Mutating an antibody Fv against a MoaD/ThiS family protein

The target, a MoaD/ThiS family protein from a Saprospiraceae bacterium: MIIKCFGIAKDITESKDIVIKDQHPESVAELRSFLRDSYPSFNKIPEYMVAVNMEYAPDDQLISENDVIAIIPPVSGG

The starting antibody Fv: VH: EVQLVESGGGVVQPGRSLRLSCAASGFTFSLSSMHWVRQAPGRGLEWVAVIGKDGSDKHYVDSVKGRFTISRDNSKNTLYLQMNSLRAEDTAVYFCASVVDDDRDAPDYWGQGTLVTVSS VL: DIQMTQSPSSLSASVGDRVTITCRASQSLTFDVNWYQQKPGKAPNLLIFAVIVLQSGVPSRFSGSGSGTEFTLTISSLQPEDFAAYYCLQDEDYPYTFGQGTRLEIK

The predicted pose of the binder on its target:
Amino acid sequence: MIIKCFGIAKDITESKDIVIKDQHPESVAELRSFLRDSYPSFNKIPEYMVAVNMEYAPDDQLISENDVIAIIPPVSGG
Amino acid sequence: EVQLVESGGGVVQPGRSLRLSCAASGFTFSLSSMHWVRQAPGRGLEWVAVIGKDGSDKHYVDSVKGRFTISRDNSKNTLYLQMNSLRAEDTAVYFCASVVDDDRDAPDYWGQGTLVTVSS
Amino acid sequence: DIQMTQSPSSLSASVGDRVTITCRASQSLTFDVNWYQQKPGKAPNLLIFAVIVLQSGVPSRFSGSGSGTEFTLTISSLQPEDFAAYYCLQDEDYPYTFGQGTRLEIK
């Protein structure tokens, strides 16, 4: 499972991509918990969106290991 | 405010050279990838070249490879395009474009362009 | 090289109409498609990046979608200021490539 990081999510994870091989999250809600546990600074950006295969996804949406996922935080204004 | 200002365009004969410059301000230039994109009169956009933030990672469209060189001077906040062996098909408005937000690879800020005309 | 084939090449629509512009890629892409608006005599402006993400300051009537090889820009309720050319750009692999463009005319 590949998770693409945008904006401040790149800074938090120190990467544009996170690769999960074993024991991947099975829903968007589980993904949010995984991110908070692995990268506590995600608790500082409460309004980020999750996209699955180029569509914004609700928390109860199931995800599989072949899905491409994006973490899209709010865009900072100038 | 982000500003990109191109200069160095003009009318030149085929086989001659020009050097384009792009002065940047309003962002941390040394942290941004920089691009050149051109548009022939009445035509669509064509990506030309990119240079990475430290002056490495240069890539070019095939039609200019070996003739054009992209470079940058981070101490002067300036991007360059050295265009050698110019051809009529290089006639275009040349845009300087930056990747200011680091969450994308596509340019998010553009200059207004400088016209290069290659004609006898 | 990845080719982006954009359609239609031009269209006319009325204020308030829903407008859809499509790009097809020569291979499957993921989040590496972007949309630009260019008004006559001006530089392009980024509207949408990563297929779906709206650039800051862009009106919410603009949206993007896509899957596999087909990507769309939608304007949900056309406004007079939306008269422009529109381009898709793939940034998955070098060289980056634009679609041929779509000229949108307001009736």
């Amino acid at each position: 499972m590949i998770i693409k990081c945008f904006g401040i999510a790149k800074d938090i994870t120190e990467s544009k991509d996170i690769v999960i091989k074993d024991q991947h999250p099975e829903s968007v809600a589980e993904l949010r918990s995984f991110l908070r546990d692995s990268y506590p600074s995600f608790n500082k950006i409460p309004e980020y969106m999750v996209a699955v295969n180029m569509e914004y996804a609700p928390d109860d949406q199931l995800i599989s290991e072949n899905d491409v996922i994006a973490i899209i935080p709010p865009v900072s204004g100038g | 405010e982000v500003q990109l200002v191109e200069s160095g365009g003009g009318v030149v004969q085929p086989g001659r050279s020009l050097r384009l410059s792009c002065a940047a301000s309003g962002f941390t230039f040394s942290l941004s990838s920089m691009h050149w994109v051109r548009q022939a009169p009445g035509r669509g956009l064509e990506w030309v070249a990119v240079i990475g933030k430290d002056g490495s990672d240069k890539h070019y469209v095939d039609s200019v490879k070996g003739r054009f060189t992209i470079s940058r001077d981070n101490s002067k906040n300036t991007l360059y395009l050295q265009m050698n062996s110019l051809r009529a098909e290089d006639t275009a408005v040349y845009f300087c474009a930056s990747v200011v937000d680091d969450d994308r690879d596509a340019p998010d800020y553009w200059g207004q362009g400088t016209l290069v005309t290659v004609s006898s | 090289d990845i080719q982006m084939t954009q359609s239609p090449s031009s269209l006319s629509a009325s204020v308030g109409d829903r407008v859809t512009i499509t790009c097809r890629a020569s291979q499957s892409l993921t989040f590496d498609v972007n949309w630009y608006q260019q008004k006559p005599g001006k530089a392009p402006n980024l509207l949408i990046f990563a297929v779906i993400v709206l650039q800051s300051g862009v009106p919410s009537r603009f949206s993007g979608s896509g899957s596999g090889t087909e990507f769309t820009l939608t304007i949900s309720s056309l406004q007079p200021e939306d008269f422009a050319a529109y381009y898709c750009l793939q940034d998955e692999d070098y060289p980056y490539t634009f679609g041929q463009g779509t000229r949108l005319e307001i009736k």

The prefixes H: and L: mark the binder's heavy and light chains, and residues without a prefix belong to the target. Numbering is sequential along each chain. All structures and binding changes here were computed from modelled interfaces, and none was measured.

The site included a largely hydrophobic patch formed by Phe6, Ala51, Met54, Tyr56, Val68, Ala70 and Ile72, with charged residues such as Lys4 and Lys10 nearby. In the starting design, which was the first running best, CDR-L1 and CDR-L2 covered this patch. L:Asp32 formed a salt bridge with Lys4, and CDR-H3 lay against Phe6, Gly7 and Lys10.

Trial 1. Between the running best and the L:V53S/L:S56T variant, the better predicted binder was the running best. L:Val53 had rested on Ile72, while L:Ser56 had only grazed Val75. The variant gave no reliable pose. A polar serine may have suited Ile72 poorly, but the two mutations could not be judged separately.

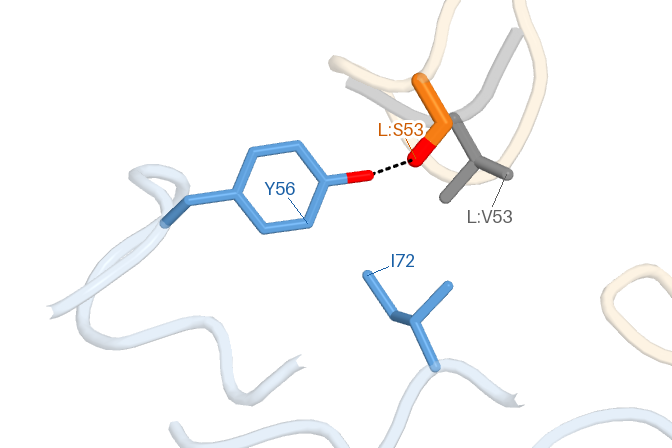
L:V53S is shown near Tyr56 and Ile72, with the old side chain in gray, the new one in orange and target residues in blue. Only one of the repeated predictions is pictured each time, with dashes for its possible hydrogen bonds; the description keeps to bonds found in a majority of the models.

Trial 2. With H:R104W/L:V51Y/L:V53N in place, the binder was predicted to bind far more loosely. H:Arg104 had brushed Lys10, and the two valines had lain against Met54 and Ile72. Again the complex could not be modelled with confidence. Two bulky rings and a polar amide may have been too much for this surface to accommodate.

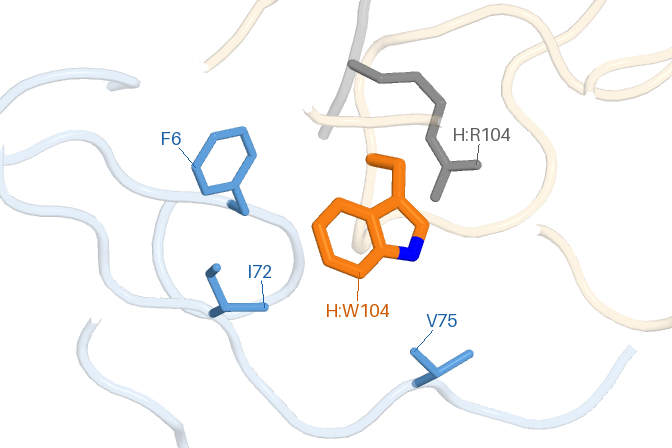
H:R104W is shown with target residues Phe6, Ile72 and Val75.

Trial 3. After H:D103Q/L:D32Y/L:F49L, predicted affinity was about level with the running best. H:Gln103 left the aspartate's place on Phe6 and Gly7 and hydrogen-bonded to Lys10 and Asp11. L:Tyr32 gave up the Lys4 salt bridge, and L:Leu49 made only a faint new contact with Phe6. Gains and losses may have cancelled, so the starting design stayed.

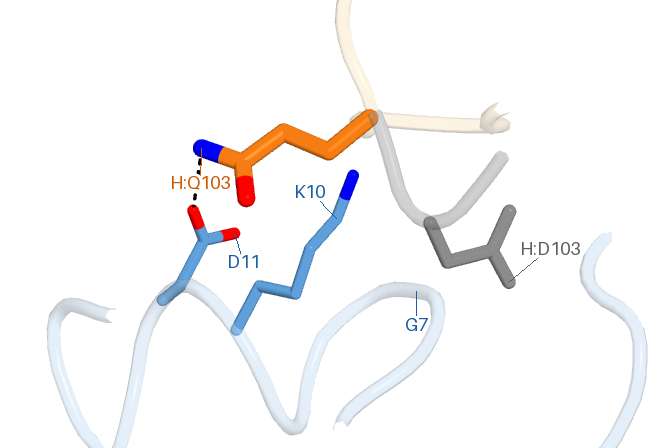
H:D103Q is shown near Gly7, Lys10 and Asp11, with the old binder laid onto the new pose.

Trial 4. L:T30S/L:V53A was expected to raise affinity, and the variant became the running best. L:Thr30 had sat on Val68, whereas the serine lightly touched Lys4, Met54 and Val68. L:Ala53 kept the valine's contact with Ile72. Meanwhile, L:Phe49 reached Ile72 and L:Ile52 reached Glu55. Trimming two branched side chains may have let their neighbours settle closer.

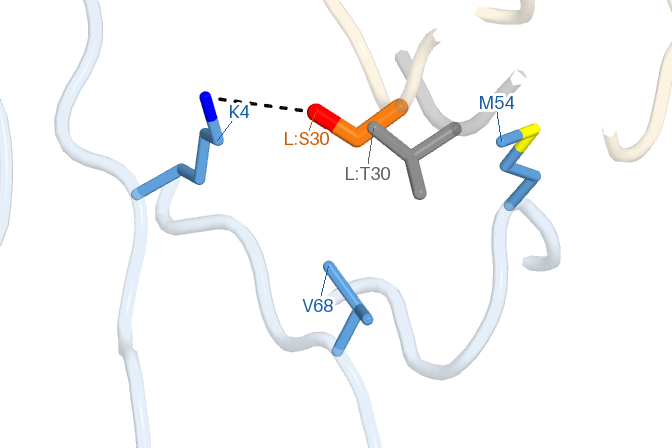
L:T30S is shown with target residues Lys4, Met54 and Val68.

Trial 5. The next change was H:D103N/H:R104I/L:D32R, and the predicted outcome was essentially no change. H:Asn103 lost the aspartate's backbone hydrogen bond to Lys10, and H:Ile104 found no lasting partner. L:Arg32 leaned on Phe6 but put a positive charge beside Lys4, which now paired with L:Glu92. That replacement salt bridge may have offset the lost one. The trial 4 design stayed.

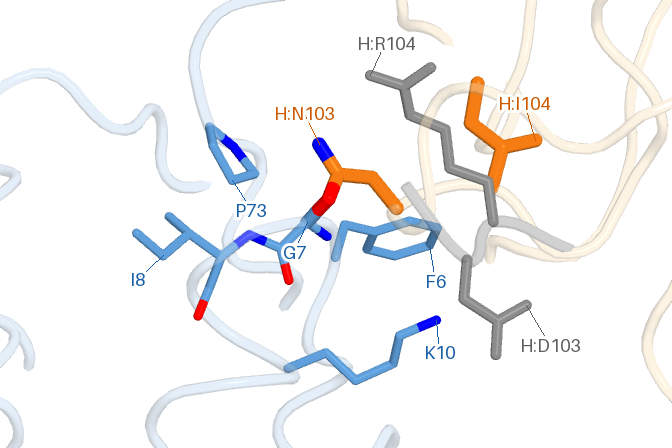
H:D103N/H:R104I is shown near Phe6, Gly7, Ile8, Lys10 and Pro73, with the old binder laid onto the new pose.

Trial 6. Modelling H:D102I/H:D103N/L:D32R suggested better binding, and all three mutations were carried forward. H:Ile102 removed a negative charge near Asp11 and made a backbone-to-backbone hydrogen bond with Ile8. H:Asn103 traded Lys10 for contact with Pro73 and a hydrogen bond to the Pro74 backbone, while H:Asp101 engaged Val75 and Ser76.

Despite the nearby Lys4 and Lys16, L:Arg32 formed a salt bridge with Asp17, lay against Phe6 and bonded to the backbones of Cys5 and Lys16. Trial 5 had shared two of these mutations, so the gain probably depended on changing H:Asp102, keeping H:Arg104, or both.

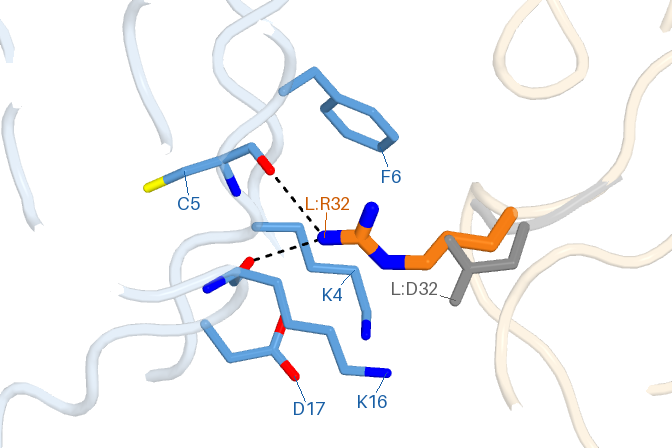
L:D32R is shown with target residues Lys4, Cys5, Phe6, Lys16 and Asp17.

Trial 7. Set against the L:V51A/L:Q55N variant, the running best was the stronger predicted binder. L:Ala51 scarcely reached Met54, which the valine had covered, and L:Asn55 lost the glutamine's slight contact with Val75. In CDR-H3, H:Asp101 no longer rested on Val75 and Ser76, and H:Arg104 lost a hydrogen bond to the Pro73 backbone. Those more distant losses may have contributed.

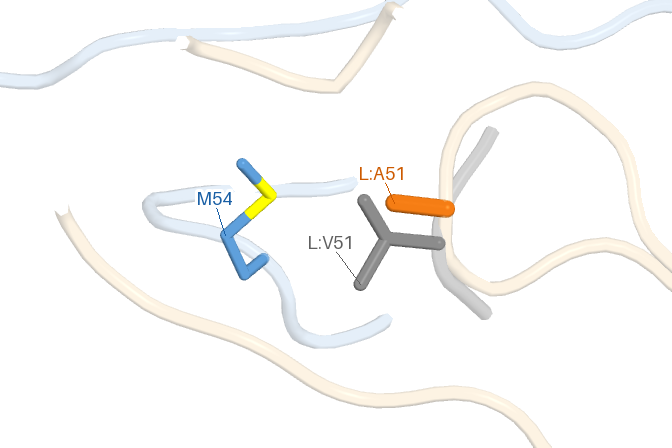
L:V51A is shown beside target residue Met54.

Trial 8. Once H:G52N/L:V51A was introduced, the binder was predicted to bind about as before, and the running best was kept. Neither glycine nor asparagine at H:52 engaged the target. L:Ala51 again loosened the contact with Met54, but this time the CDR-H3 contacts survived. The alanine thus seemed tolerable, hinting that the loss in trial 7 involved L:Q55N.

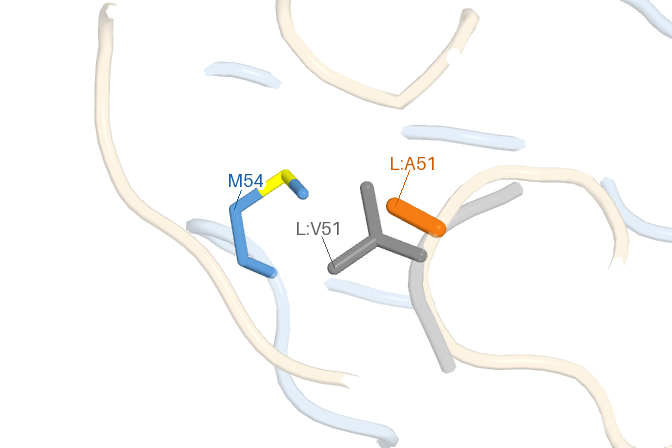
L:V51A is shown with Met54 of the target.

Trial 9. After H:N103D/L:S30T/L:A53V, the model showed a large loss in affinity. These mutations restored three starting residues. H:Asn103 had held Pro73 and Pro74, L:Ser30 had touched Lys4, and L:Ala53 had skimmed Tyr56 and Ile72. No dependable pose emerged. Aspartate lacks the amide that can donate a hydrogen bond to a backbone carbonyl, which may have mattered alongside the added light-chain bulk.

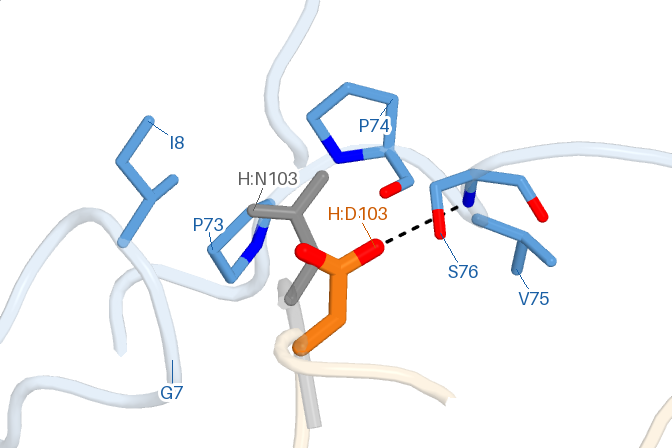
H:N103D is shown with target residues Gly7, Ile8, Pro73, Pro74, Val75 and Ser76.

Trial 10. H:R104D/L:F31Q was expected to lower affinity sharply. L:Phe31 had spanned Lys4, Phe6, Ala51, Met54, Val68, Ile69 and Ala70, of which the glutamine kept only Phe6, Met54 and Ala70. H:Asp104 gained a salt bridge with Lys10 but gave up the arginine's hold on Pro73 and Val75. The new charge pair apparently could not repay the lost packing and backbone bonding.

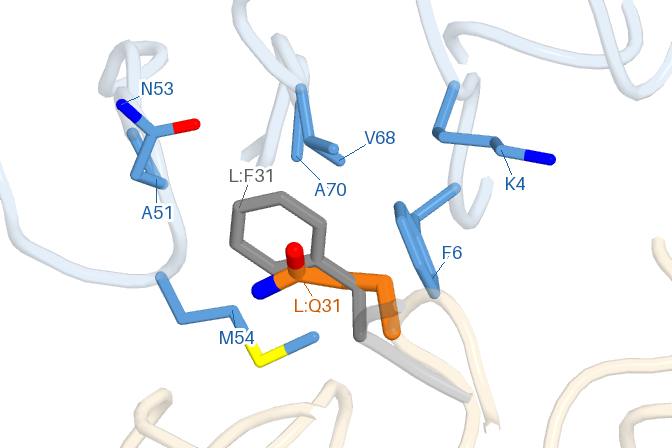
L:F31Q is shown with target residues Lys4, Phe6, Ala51, Asn53, Met54, Val68 and Ala70.

Trial 11. The binder next received H:K53Y/H:V100K/L:S30N, and the predicted outcome was a decline. Neither heavy-chain position had a steady target contact before or after. L:Asn30 rested on Val68, where the serine had rested on Lys4. H:Asp101 and H:Arg104 lost contacts along Pro73 to Ser76, so a lysine next to H:Asp101 may have disturbed the loop indirectly.

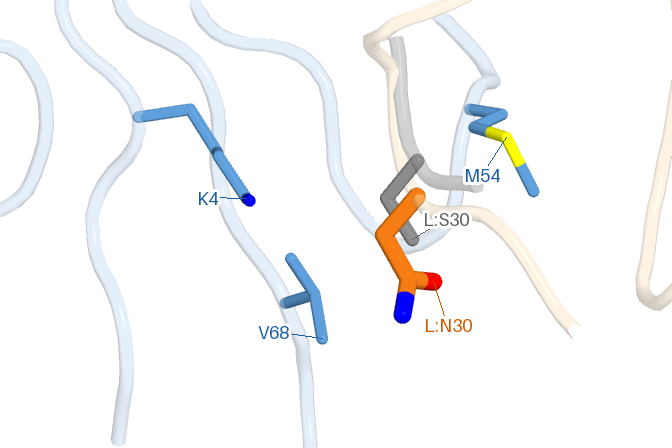
L:S30N is shown with target residues Lys4, Met54 and Val68.

Trial 12. Modelling L:L29Y/L:I52V pointed to better binding, and this variant became the running best. L:Tyr29 lost the leucine's marginal contact with Met54. L:Val52 kept Met54 and Tyr56 but released Glu55 and Ile72. These direct contacts did not explain the gain. A small shift in fit may have helped, since L:Ser30 moved onto Met54 and H:Asn103 added a hydrogen bond to the Ile8 backbone.

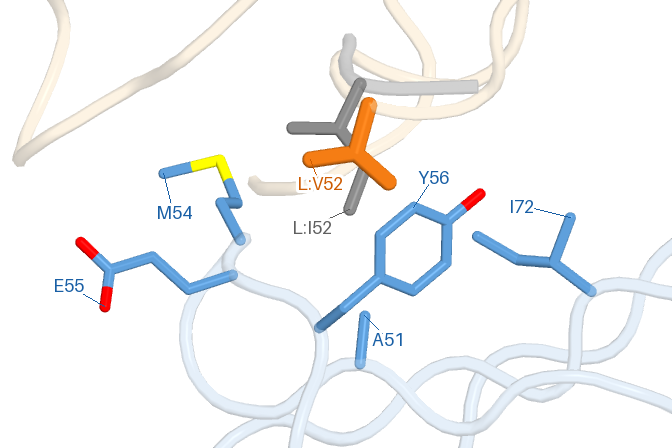
L:I52V is shown with target residues Ala51, Met54, Glu55, Tyr56 and Ile72.

Trial 13. Compared with the H:D101T/H:D105E/L:F49L variant, the running best was by far the better predicted binder. H:Thr101 lost the aspartate's hold on Val75 and Ser76. H:Glu105 kept the Lys10 salt bridge but not the hydrogen bond to the Gly7 backbone, and L:Leu49 lost the phenylalanine's contact with Phe6. H:Asn103 and H:Arg104 also lost backbone bonds, suggesting that the loop's contacts depended on one another.

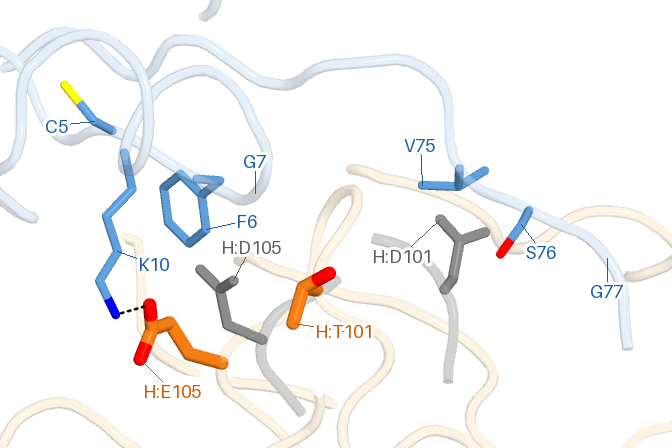
H:D105E/H:D101T is shown with target residues Cys5, Phe6, Gly7, Lys10, Val75, Ser76 and Gly77.

Trial 14. With L:R32D/L:V52I introduced, the binder was predicted to bind much more weakly. L:Asp32 recovered the Lys4 salt bridge but abandoned the arginine's contacts with Phe6, Lys16 and Asp17. L:Ile52 regained Glu55 and Ile72. Since that isoleucine had served in earlier running bests, losing the arginine was plausibly the larger cost, though it was not tested alone.

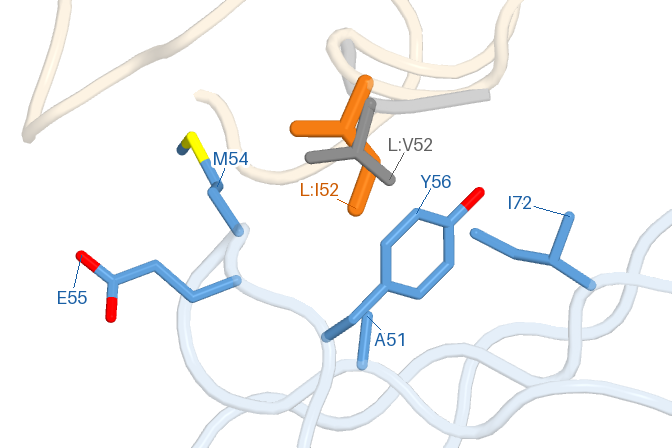
L:V52I is shown with target residues Ala51, Met54, Glu55, Tyr56 and Ile72.

Trial 15. After H:N103L/L:S30V, predicted affinity fell far below that of the running best. H:Leu103 touched Val75 but lost the asparagine's hydrogen bonds to the Ile8 and Pro74 backbones, and its neighbours H:Asp101 and H:Arg104 lost backbone bonds too. L:Val30 dropped the serine's contacts with Met54 and Val68. Larger or more hydrophobic side chains seemed poor substitutes for these small polar ones.

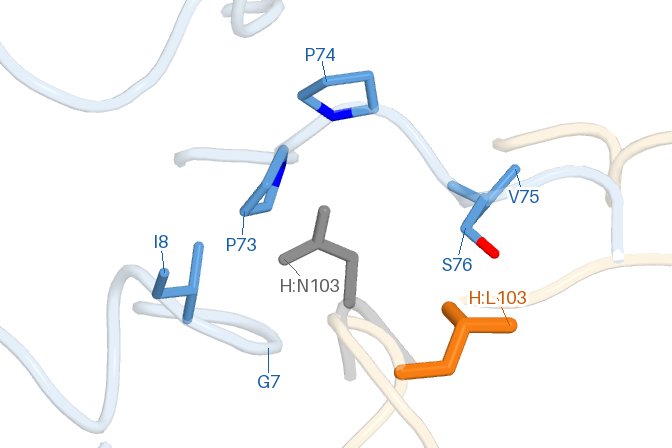
H:N103L is shown with target residues Gly7, Ile8, Pro73, Pro74, Val75 and Ser76.

The best design overall came from trial 12 and carried H:D102I/H:D103N/L:L29Y/L:T30S/L:D32R/L:I52V/L:V53A. Its interface was modelled with confidence, and its predicted binding was far better than that of the start.

The final sequence: VH: EVQLVESGGGVVQPGRSLRLSCAASGFTFSLSSMHWVRQAPGRGLEWVAVIGKDGSDKHYVDSVKGRFTISRDNSKNTLYLQMNSLRAEDTAVYFCASVVDINRDAPDYWGQGTLVTVSS VL: DIQMTQSPSSLSASVGDRVTITCRASQSYSFRVNWYQQKPGKAPNLLIFAVVALQSGVPSRFSGSGSGTEFTLTISSLQPEDFAAYYCLQDEDYPYTFGQGTRLEIK

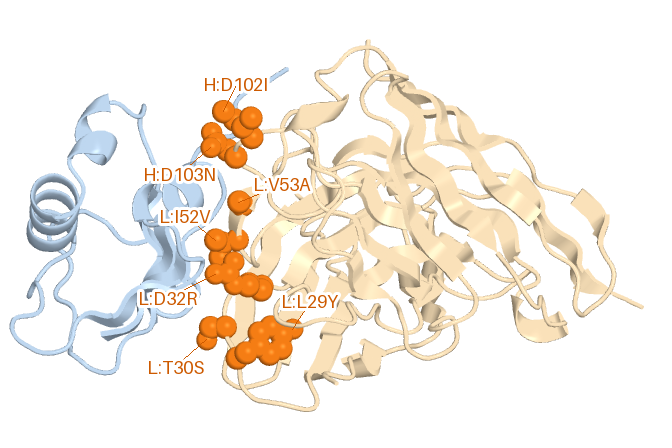
The whole final complex is shown with the target in pale blue, the binder in pale orange and the side chains that differ from the start as orange spheres.

What did this target want? Mutations always came in groups, so preferences at single positions remain inferences. On the hydrophobic patch, the predictions favored an aromatic ring at L:31, with compact residues nearby: L:Ser30, L:Val51, L:Val52 and L:Ala53. At L:32 they favored an arginine long enough to reach Phe6, the Lys16 backbone and Asp17, with L:Glu92 pairing with Lys4.

In CDR-H3, they favored polar residues that bonded to the target's exposed backbone: H:Asp101 to Ser76, H:Asn103 to Ile8 and Pro74, H:Arg104 to Pro73, and H:Asp105 to Gly7, alongside its salt bridge with Lys10. An uncharged H:102 accompanied this arrangement.

The predictions argued against branched residues at L:30, polar ones at L:31 or L:53, and changes that loosened the CDR-H3 hydrogen bonds. They also argued against gaining a salt bridge at the price of broad packing and backbone contacts.